Scientist: The target is queuine tRNA-ribosyltransferase (tRNA-guanine transglycosylase) from Pseudomonadota: MKFELDTTDGRARRGRLVFERGVVETPAFMPVGTYGTVKGMTPEEVEATGAQIILGNTFHLWLRPGQEIMKLHGDLHDFMQWKGPILTDSGGFQVFSLGDIRKITEQGVHFRNPINGDPIFLDPEKSMEIQYDLGSDIVMIFG

The starting design is a 63-residue minibinder: EIVRYTPEAAAEEFGLDLAQLLAPGGKILLLSADPDDPDDDEDRLYVMRVDANGDAVLQEVAQ

Structure prediction before any mutation:
């Protein structure tokens, strides 16, 4: 990833991020690809809106379809049929908002899968492992 | 580490489209100097979203 600056205005920057998968002009709005899709849109429709980068929810994708199915497709780009850059979040926000939290430790969080009720565990190492398997172009750290 | 703004203040400060910032579920990727360090002019990558309380929250992205 490389950044090319065009202009500045106080704290604001206008420019572009250069990835192998494409160029993202910043500031850039990222539509959310929950469960591997942007709600109500095909990948062609998403591209037609001018979207340059999509946000993937690590938490949701971990629970459905999961890392094994994701790897069978290749990665999230293959699963979604989206060729451009993808940013993934760490999953931490969704754990605390959507998960049935059973126990918080120094290592991570024990909670129940909101889809099927199974006990599961998420920590910083697992978050990075999931994002790696998704093939994201920008990762966020679980904190 | 979480810096908070009103959505209007964030849009003005960072040159953002307020309607996009307020859009449900969406997030904005942007570059800025560190808002808490007036001596640091090094550009950093941030994600901005509006939380449940209606505050714009700025979070630095790992590079």
């Amino acid at each position: 990833m490389k950044f090319e600056l065009d202009t500045t205005d106080g704290r604001a920057r206008r420019g572009r991020l250069v990835f192998e998968r494409g160029v993202v002009e910043t500031p850039a709005f990222m539509p959310v690809g929950t469960y591997g899709t942007v709600k109500g849109m095909t990948p062609e429709e998403v591209e037609a809106t001018g979207a340059q980068i999509i946000l993937g929810n690590t938490f949701h994708l971990w629970l459905r379809p999961g890392q094994e199915i994701m790897k069978l497709h290749g990665d999230l780009h293959d699963f979604m049929q989206w060729k451009g850059p993808i940013l993934t979040d760490s999953g931490g926000f969704q754990v605390f908002s959507l998960g049935d939290i059973r126990k918080i430790t120094e290592q991570g969080v024990h909670f129940r899968n909101p889809i099927n009720g199974d006990p599961i565990f998420l920590d910083p190492e697992k978050s990075m492992e999931i994002q790696y398997d998704l093939g994201s172009d920008i990762v966020m750290i679980f904190g | 580490e979480i810096v908070r703004y009103t959505p209007e203040a964030a849009a003005e400060e960072f040159g953002l489209d307020l309607a996009q910032l307020l859009a449900p579920g969406g997030k904005i990727l942007l570059l800025s100097a560190d808002p808490d360090d007036p001596d640091d002019d090094e550009d950093r990558l941030y994600v901005m979203r509006v939380d449940a309380n209606g505050d714009a929250v700025l979070q630095e992205v790992a590079q």

Where does it sit?

Colleague: The binder's second strand pairs with the backbone of target Ala28 and Met30. Along it, binder Leu29 meets target Leu17 and Met30, and binder Leu31 meets target Phe3 and Arg13. Later strands reach target Ile138 and Met140, while binder Asp43 forms a salt bridge with target Arg13. All structures and outcomes here are computed predictions, untested by experiment.

Scientist: Each step mutates the best design so far. Is it true that F14R/L31G/D41E would leave binding unaffected?

Colleague: No, predicted binding drops sharply, and the binder has no reliable placement. Glycine removes Leu31's packing against target Phe3 and Arg13 and may loosen the strand, though the other mutations could contribute.

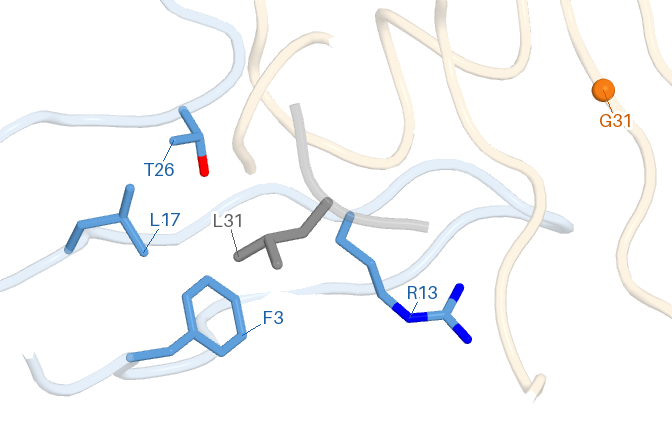
L31G overlaid on the earlier pose, with the old side chain gray, the new orange, and target Phe3, Arg13, Leu17 and Thr26 blue. Throughout, dashed lines are the polar contacts of just the one model drawn; the discussion ignores those that don't recur across predictions.

Scientist: Does E13Y/D34M render the binder less effective?

Colleague: Yes, far less in the prediction, with no dependable pose. Binder Glu13 only grazes the target, and Asp34 bonds to target Arg11 through its backbone, which methionine could also do. These contacts leave the loss unexplained.

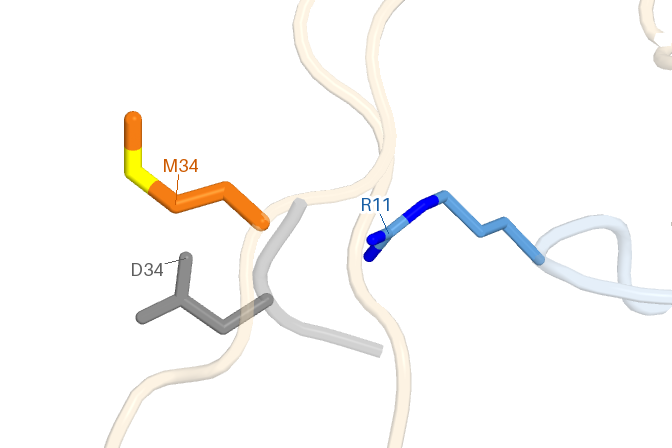
D34M overlaid on the earlier pose, with target Arg11.

Scientist: If we swap in E13V/F14I/Q59G, does the binder hold on any differently?

Colleague: Yes, it is predicted to lose hold, and its position becomes uncertain. Glycine removes the side chain resting on target Met140, while valine and isoleucine, branched near the backbone, may suit the binder's first helix poorly.

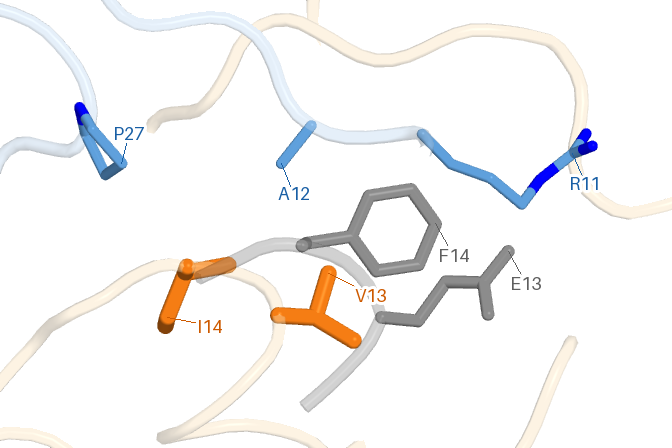
E13V and F14I, with target Arg11, Ala12 and Pro27.

Scientist: Would E12R/A23R leave binding unaffected?

Colleague: No, predicted binding rises, making this the best design so far. Binder Arg23 lies against target Phe29 as alanine did, perhaps covering the ring better, and nearby binder Gly25 gains a backbone hydrogen bond with target Val32. Binder Arg12 makes no lasting contact, but the mutations' effects cannot be separated.

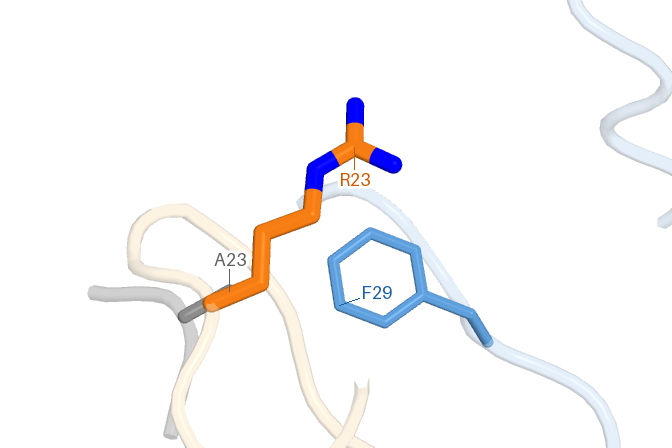
A23R, with target Phe29.

Scientist: Does F14W/D43Y/R49Y make the binder less effective?

Colleague: Yes, much less, and the prediction finds no settled pose. Tyrosine cannot reproduce Asp43's salt bridge with target Arg13. Larger rings also replace binder Phe14, at the interface's edge, and Arg49, against target Phe93, so crowding is possible too.

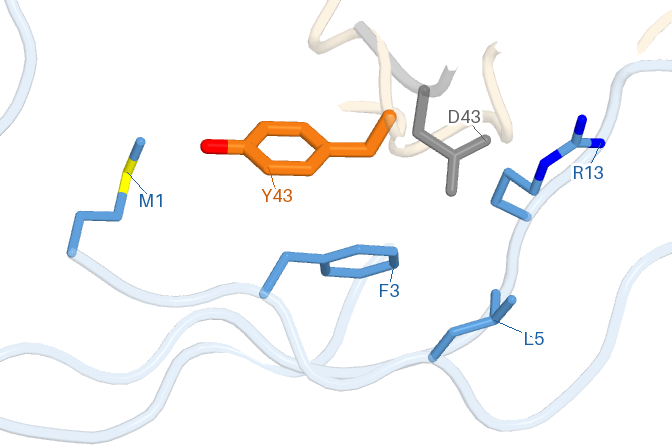
D43Y overlaid on the earlier pose, with target Met1, Phe3, Leu5 and Arg13.

Scientist: With L31F/A62I, does it hold on any differently?

Colleague: Not really; predicted binding is about the same, so neither is kept. Binder Phe31 retains leucine's contacts with target Phe3, Arg13 and Thr26 and adds target Leu17, suggesting room for a ring. Binder Ile62 meets target Ile141 as alanine did, while Gly25's backbone bond disappears.

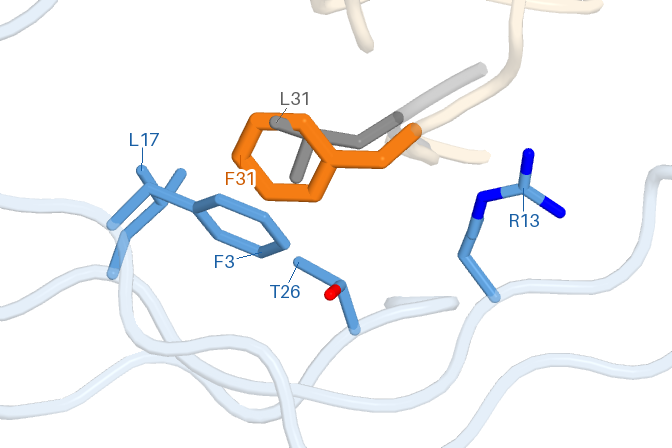
L31F, with target Phe3, Arg13, Leu17 and Thr26.

Scientist: Is it true that Q20E/D43E would leave binding unaffected?

Colleague: Yes, essentially unaffected in the prediction, and neither is adopted. Binder Glu20 still touches target Phe29. Binder Glu43 lies against target Phe3 and Arg13 but loses the salt bridge. New contacts, including a backbone bond between binder Ala33 and target Arg11, may compensate.

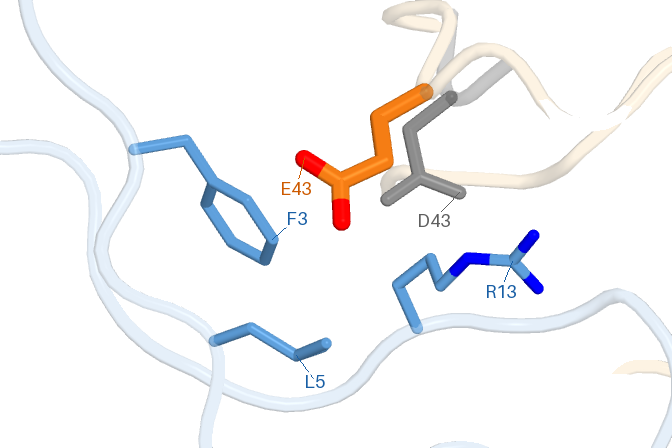
D43E, with target Phe3, Leu5 and Arg13.

Scientist: Does K27A/M48S/A52E render it less effective?

Colleague: No, it is predicted to be about equally effective, and is set aside. Binder Ala27 loses lysine's contact with target Leu55 but keeps the backbone bond to target Met30, so the long side chain seems dispensable. Binder positions 48 and 52 make no steady contact either way.

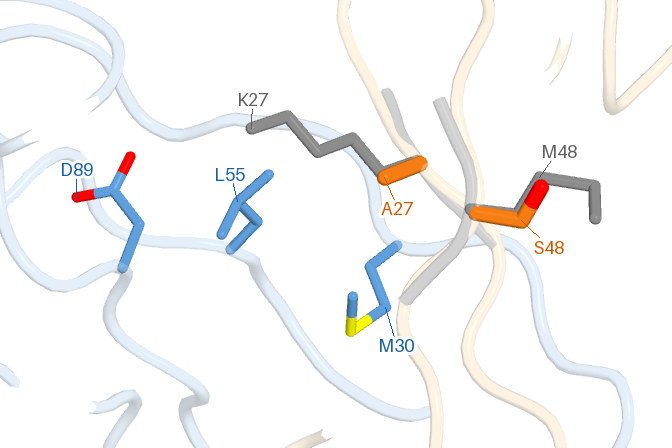
K27A and M48S, with target Met30, Leu55 and Asp89.

Scientist: If we swap in D43Y/Q59V/Q63F, does its hold change?

Colleague: Yes, the predicted hold weakens. Binder Tyr43 adds packing with target Phe3 and Leu5, binder Val59 stays on target Met140, and binder Phe63 newly reaches target Met1 and Ile138. The salt bridge to target Arg13 goes, but that loss is tolerated with Glu43, so the contacts offer no clear explanation.

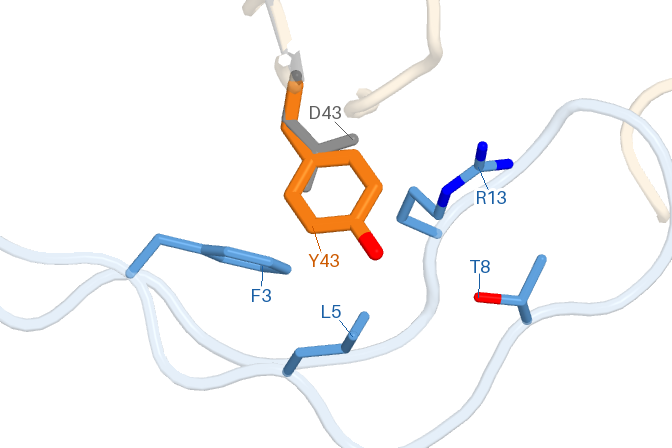
D43Y, with target Phe3, Leu5, Thr8 and Arg13.

Scientist: Would I28V/V61L leave binding as it is?

Colleague: No, predicted binding drops. Both positions keep their partners, target Phe29 and Met140 respectively, but binder Arg23 leaves that ring, and binder Gly25 and Asp34 lose backbone bonds. Even conservative mutations can apparently disturb the loops.

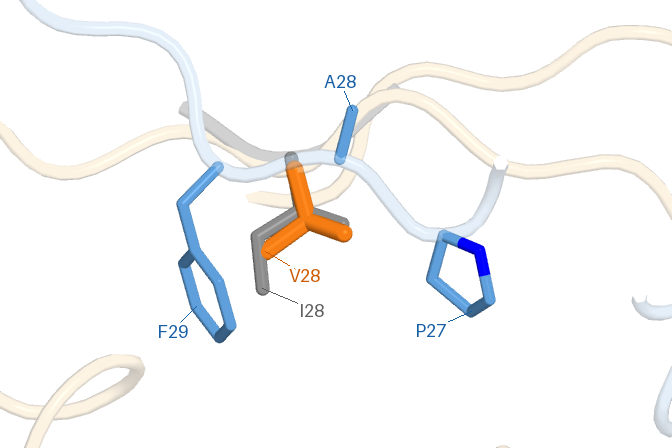
I28V, with target Pro27, Ala28 and Phe29.

Scientist: Does Q20E/L21M/L31V make the binder less effective?

Colleague: Yes, it is predicted to be less effective. The shorter Val31 loses target Phe3, Arg13 and Thr26 and only brushes target Pro27. Binder Glu20 and Ile28 lose target Phe29, while position 21 still makes no steady contact. Since Q20E is tolerated alongside D43E, lost packing at 31 is a plausible, unproven cause.

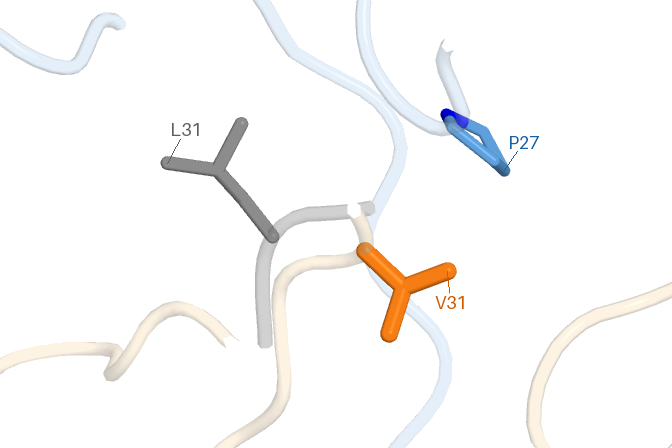
L31V, with the old binder overlaid on the new pose and target Pro27 drawn.

Scientist: With I28A/L45I/Q59W, does it hold on differently?

Colleague: Yes, it is predicted to lose hold. All three positions retain their partners, and binder Ile45 adds target Leu17. Despite gains elsewhere, binder Arg23, Gly25 and Leu30 lose contacts. The loop losses resemble those with Val28, suggesting that isoleucine's bulk supports this region.

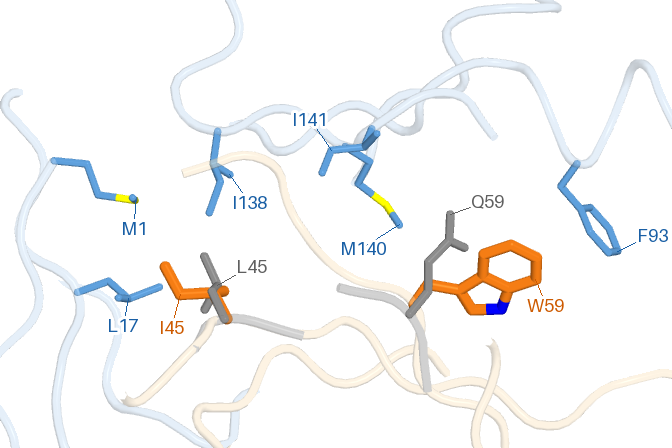
L45I and Q59W, with target Met1, Leu17, Phe93, Ile138, Met140 and Ile141.

Scientist: Is it true that G25I/P35W/Q59F would leave binding unaffected?

Colleague: No, predicted binding falls steeply, with no trustworthy pose. Binder Gly25 and Pro35 make backbone bonds with target Val32 and Arg11 beforehand. Replacing flexible glycine and rigid proline may reshape both loops, although the new ring near target Met140 could also matter.

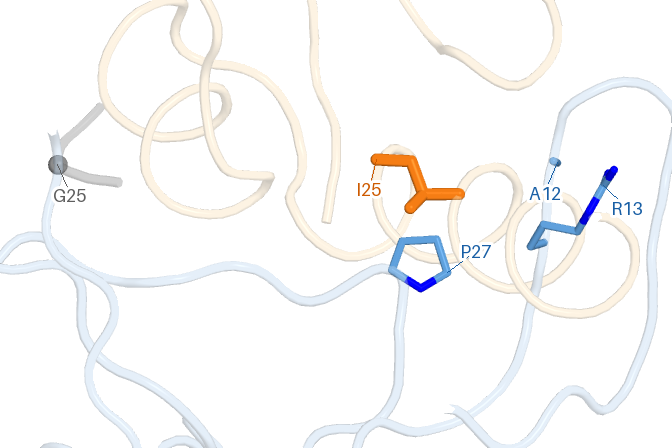
G25I overlaid on the earlier pose, with target Ala12, Arg13 and Pro27.

Scientist: Does L29R/L30A render it less effective?

Colleague: Yes, far less, and the prediction cannot place it reliably. Arginine brings a charge where Leu29 nestles against hydrophobic target Leu17 and Met30, and alanine trims the side chain on target Pro27. Both plausibly undermine the pairing strand.

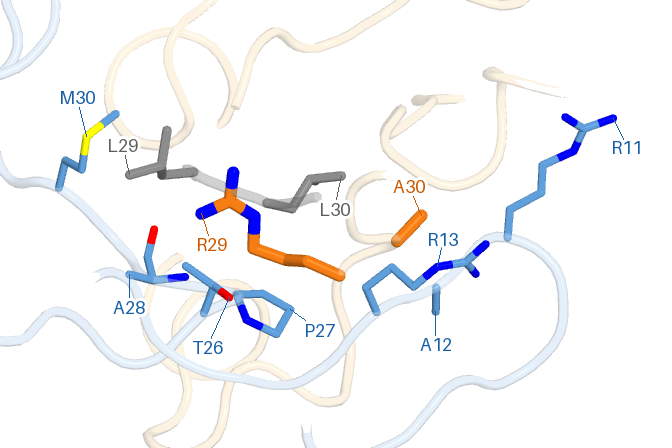
L29R and L30A overlaid on the earlier pose, with target residues including Pro27, Ala28 and Met30.

Scientist: If we swap in K27A/D36A/A52E, does it hold on differently?

Colleague: Yes, it is predicted to hold on better, and all three carry forward. Binder Ala27 keeps its bond to target Met30 but loses target Leu55. Gly25's bond goes, while backbone bonds form from binder Ala33 to target Arg11 and from binder Asp41 and Glu42 to target Arg13. Comparison with the neutral K27A/M48S/A52E points tentatively to D36A, which makes no steady contact but might let the loop resettle.

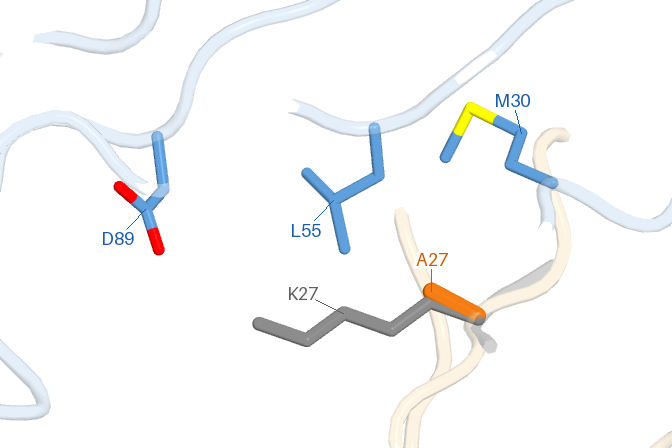
K27A, with target Met30, Leu55 and Asp89.

Scientist: Would L30F/M48S/L58V leave binding unaffected?

Colleague: No, predicted binding rises, and this becomes the best design so far. Binder Phe30 takes leucine's place on target Pro27, and aromatic rings often stack well on proline. Binder Gly25 regains its bond, and binder Ile28 and Gln63 reach target Ala28 and Met1. The other mutations make no lasting contact but could act through the fold.

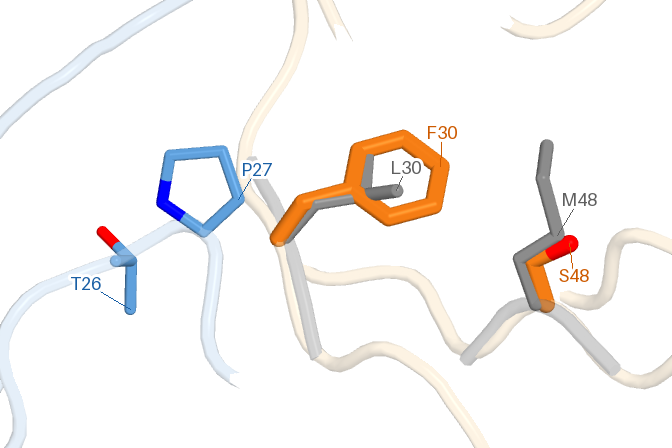
L30F and M48S, with target Thr26 and Pro27.

Scientist: Does R23W/G26W/P35I make it less effective?

Colleague: Yes, predicted binding weakens. Binder Trp23 stays on target Phe29, binder Trp26 covers target Phe29, Met30 and Pro31, which glycine only skims, and position 35 still grazes target Arg11. However, binder Gly25 loses its bond and Ile28 its packing, so the bulky rings may displace their neighbours.

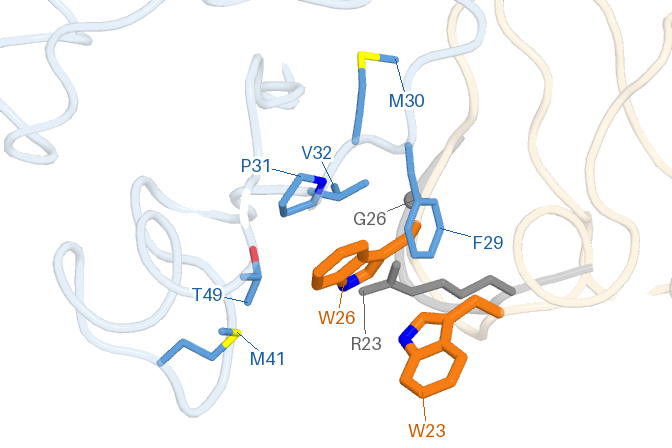
G26W and R23W, with target residues including Phe29, Met30, Pro31 and Val32.

Scientist: With P24L/L29R/L31M, does its hold change?

Colleague: Yes, the predicted hold is far weaker, with no convincing pose. Arginine again replaces the leucine facing target Leu17 and Met30, making buried charge a likely culprit. Changing binder Pro24, near target Phe29, and the well-packed Leu31 may contribute.

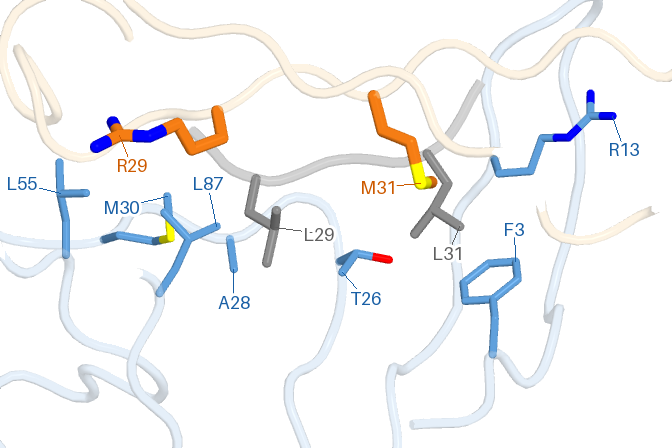
L31M and L29R overlaid on the earlier pose, with target residues including Phe3, Arg13 and Met30.

Scientist: Which design is best overall?

Colleague: The one carrying E12R/A23R/K27A/L30F/D36A/M48S/A52E/L58V, predicted to bind far better than the start, with a confidently modelled interface: EIVRYTPEAAAREFGLDLAQLLRPGGAILFLSADPADPDDDEDRLYVSRVDENGDAVVQEVAQ

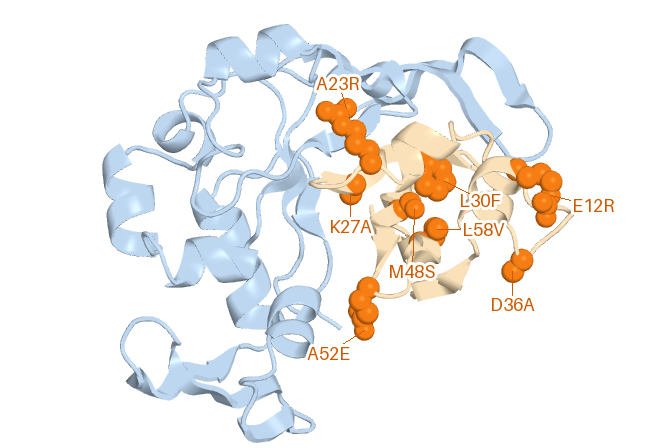
The final complex, with the target pale blue, the binder pale orange and the mutated side chains as orange spheres.

Scientist: What does this target want from a binder?

Colleague: The predictions favor a strand paired with target Ala28 and Met30 and carrying substantial hydrophobic side chains: Ile28 against target Phe29, Leu29 against target Leu17 and Met30, Phe30 on target Pro27, and leucine or phenylalanine at 31 against target Phe3 and Arg13. Alanine suffices at binder position 27, which bonds through its backbone.

Around that strand, they favor Arg23 on target Phe29, loops offering backbone bonds to target Arg11 and Arg13, and an acidic residue at binder position 43. Binder Leu45 and Val47 cover the hydrophobic surface around target Ile138 and Met140.

They disfavor arginine at binder position 29, smaller side chains at 28 or 31, tyrosine at 43, and bulky replacements for Gly25, Gly26 or Pro35. Because the mutations come in groups, each of these preferences is an inference.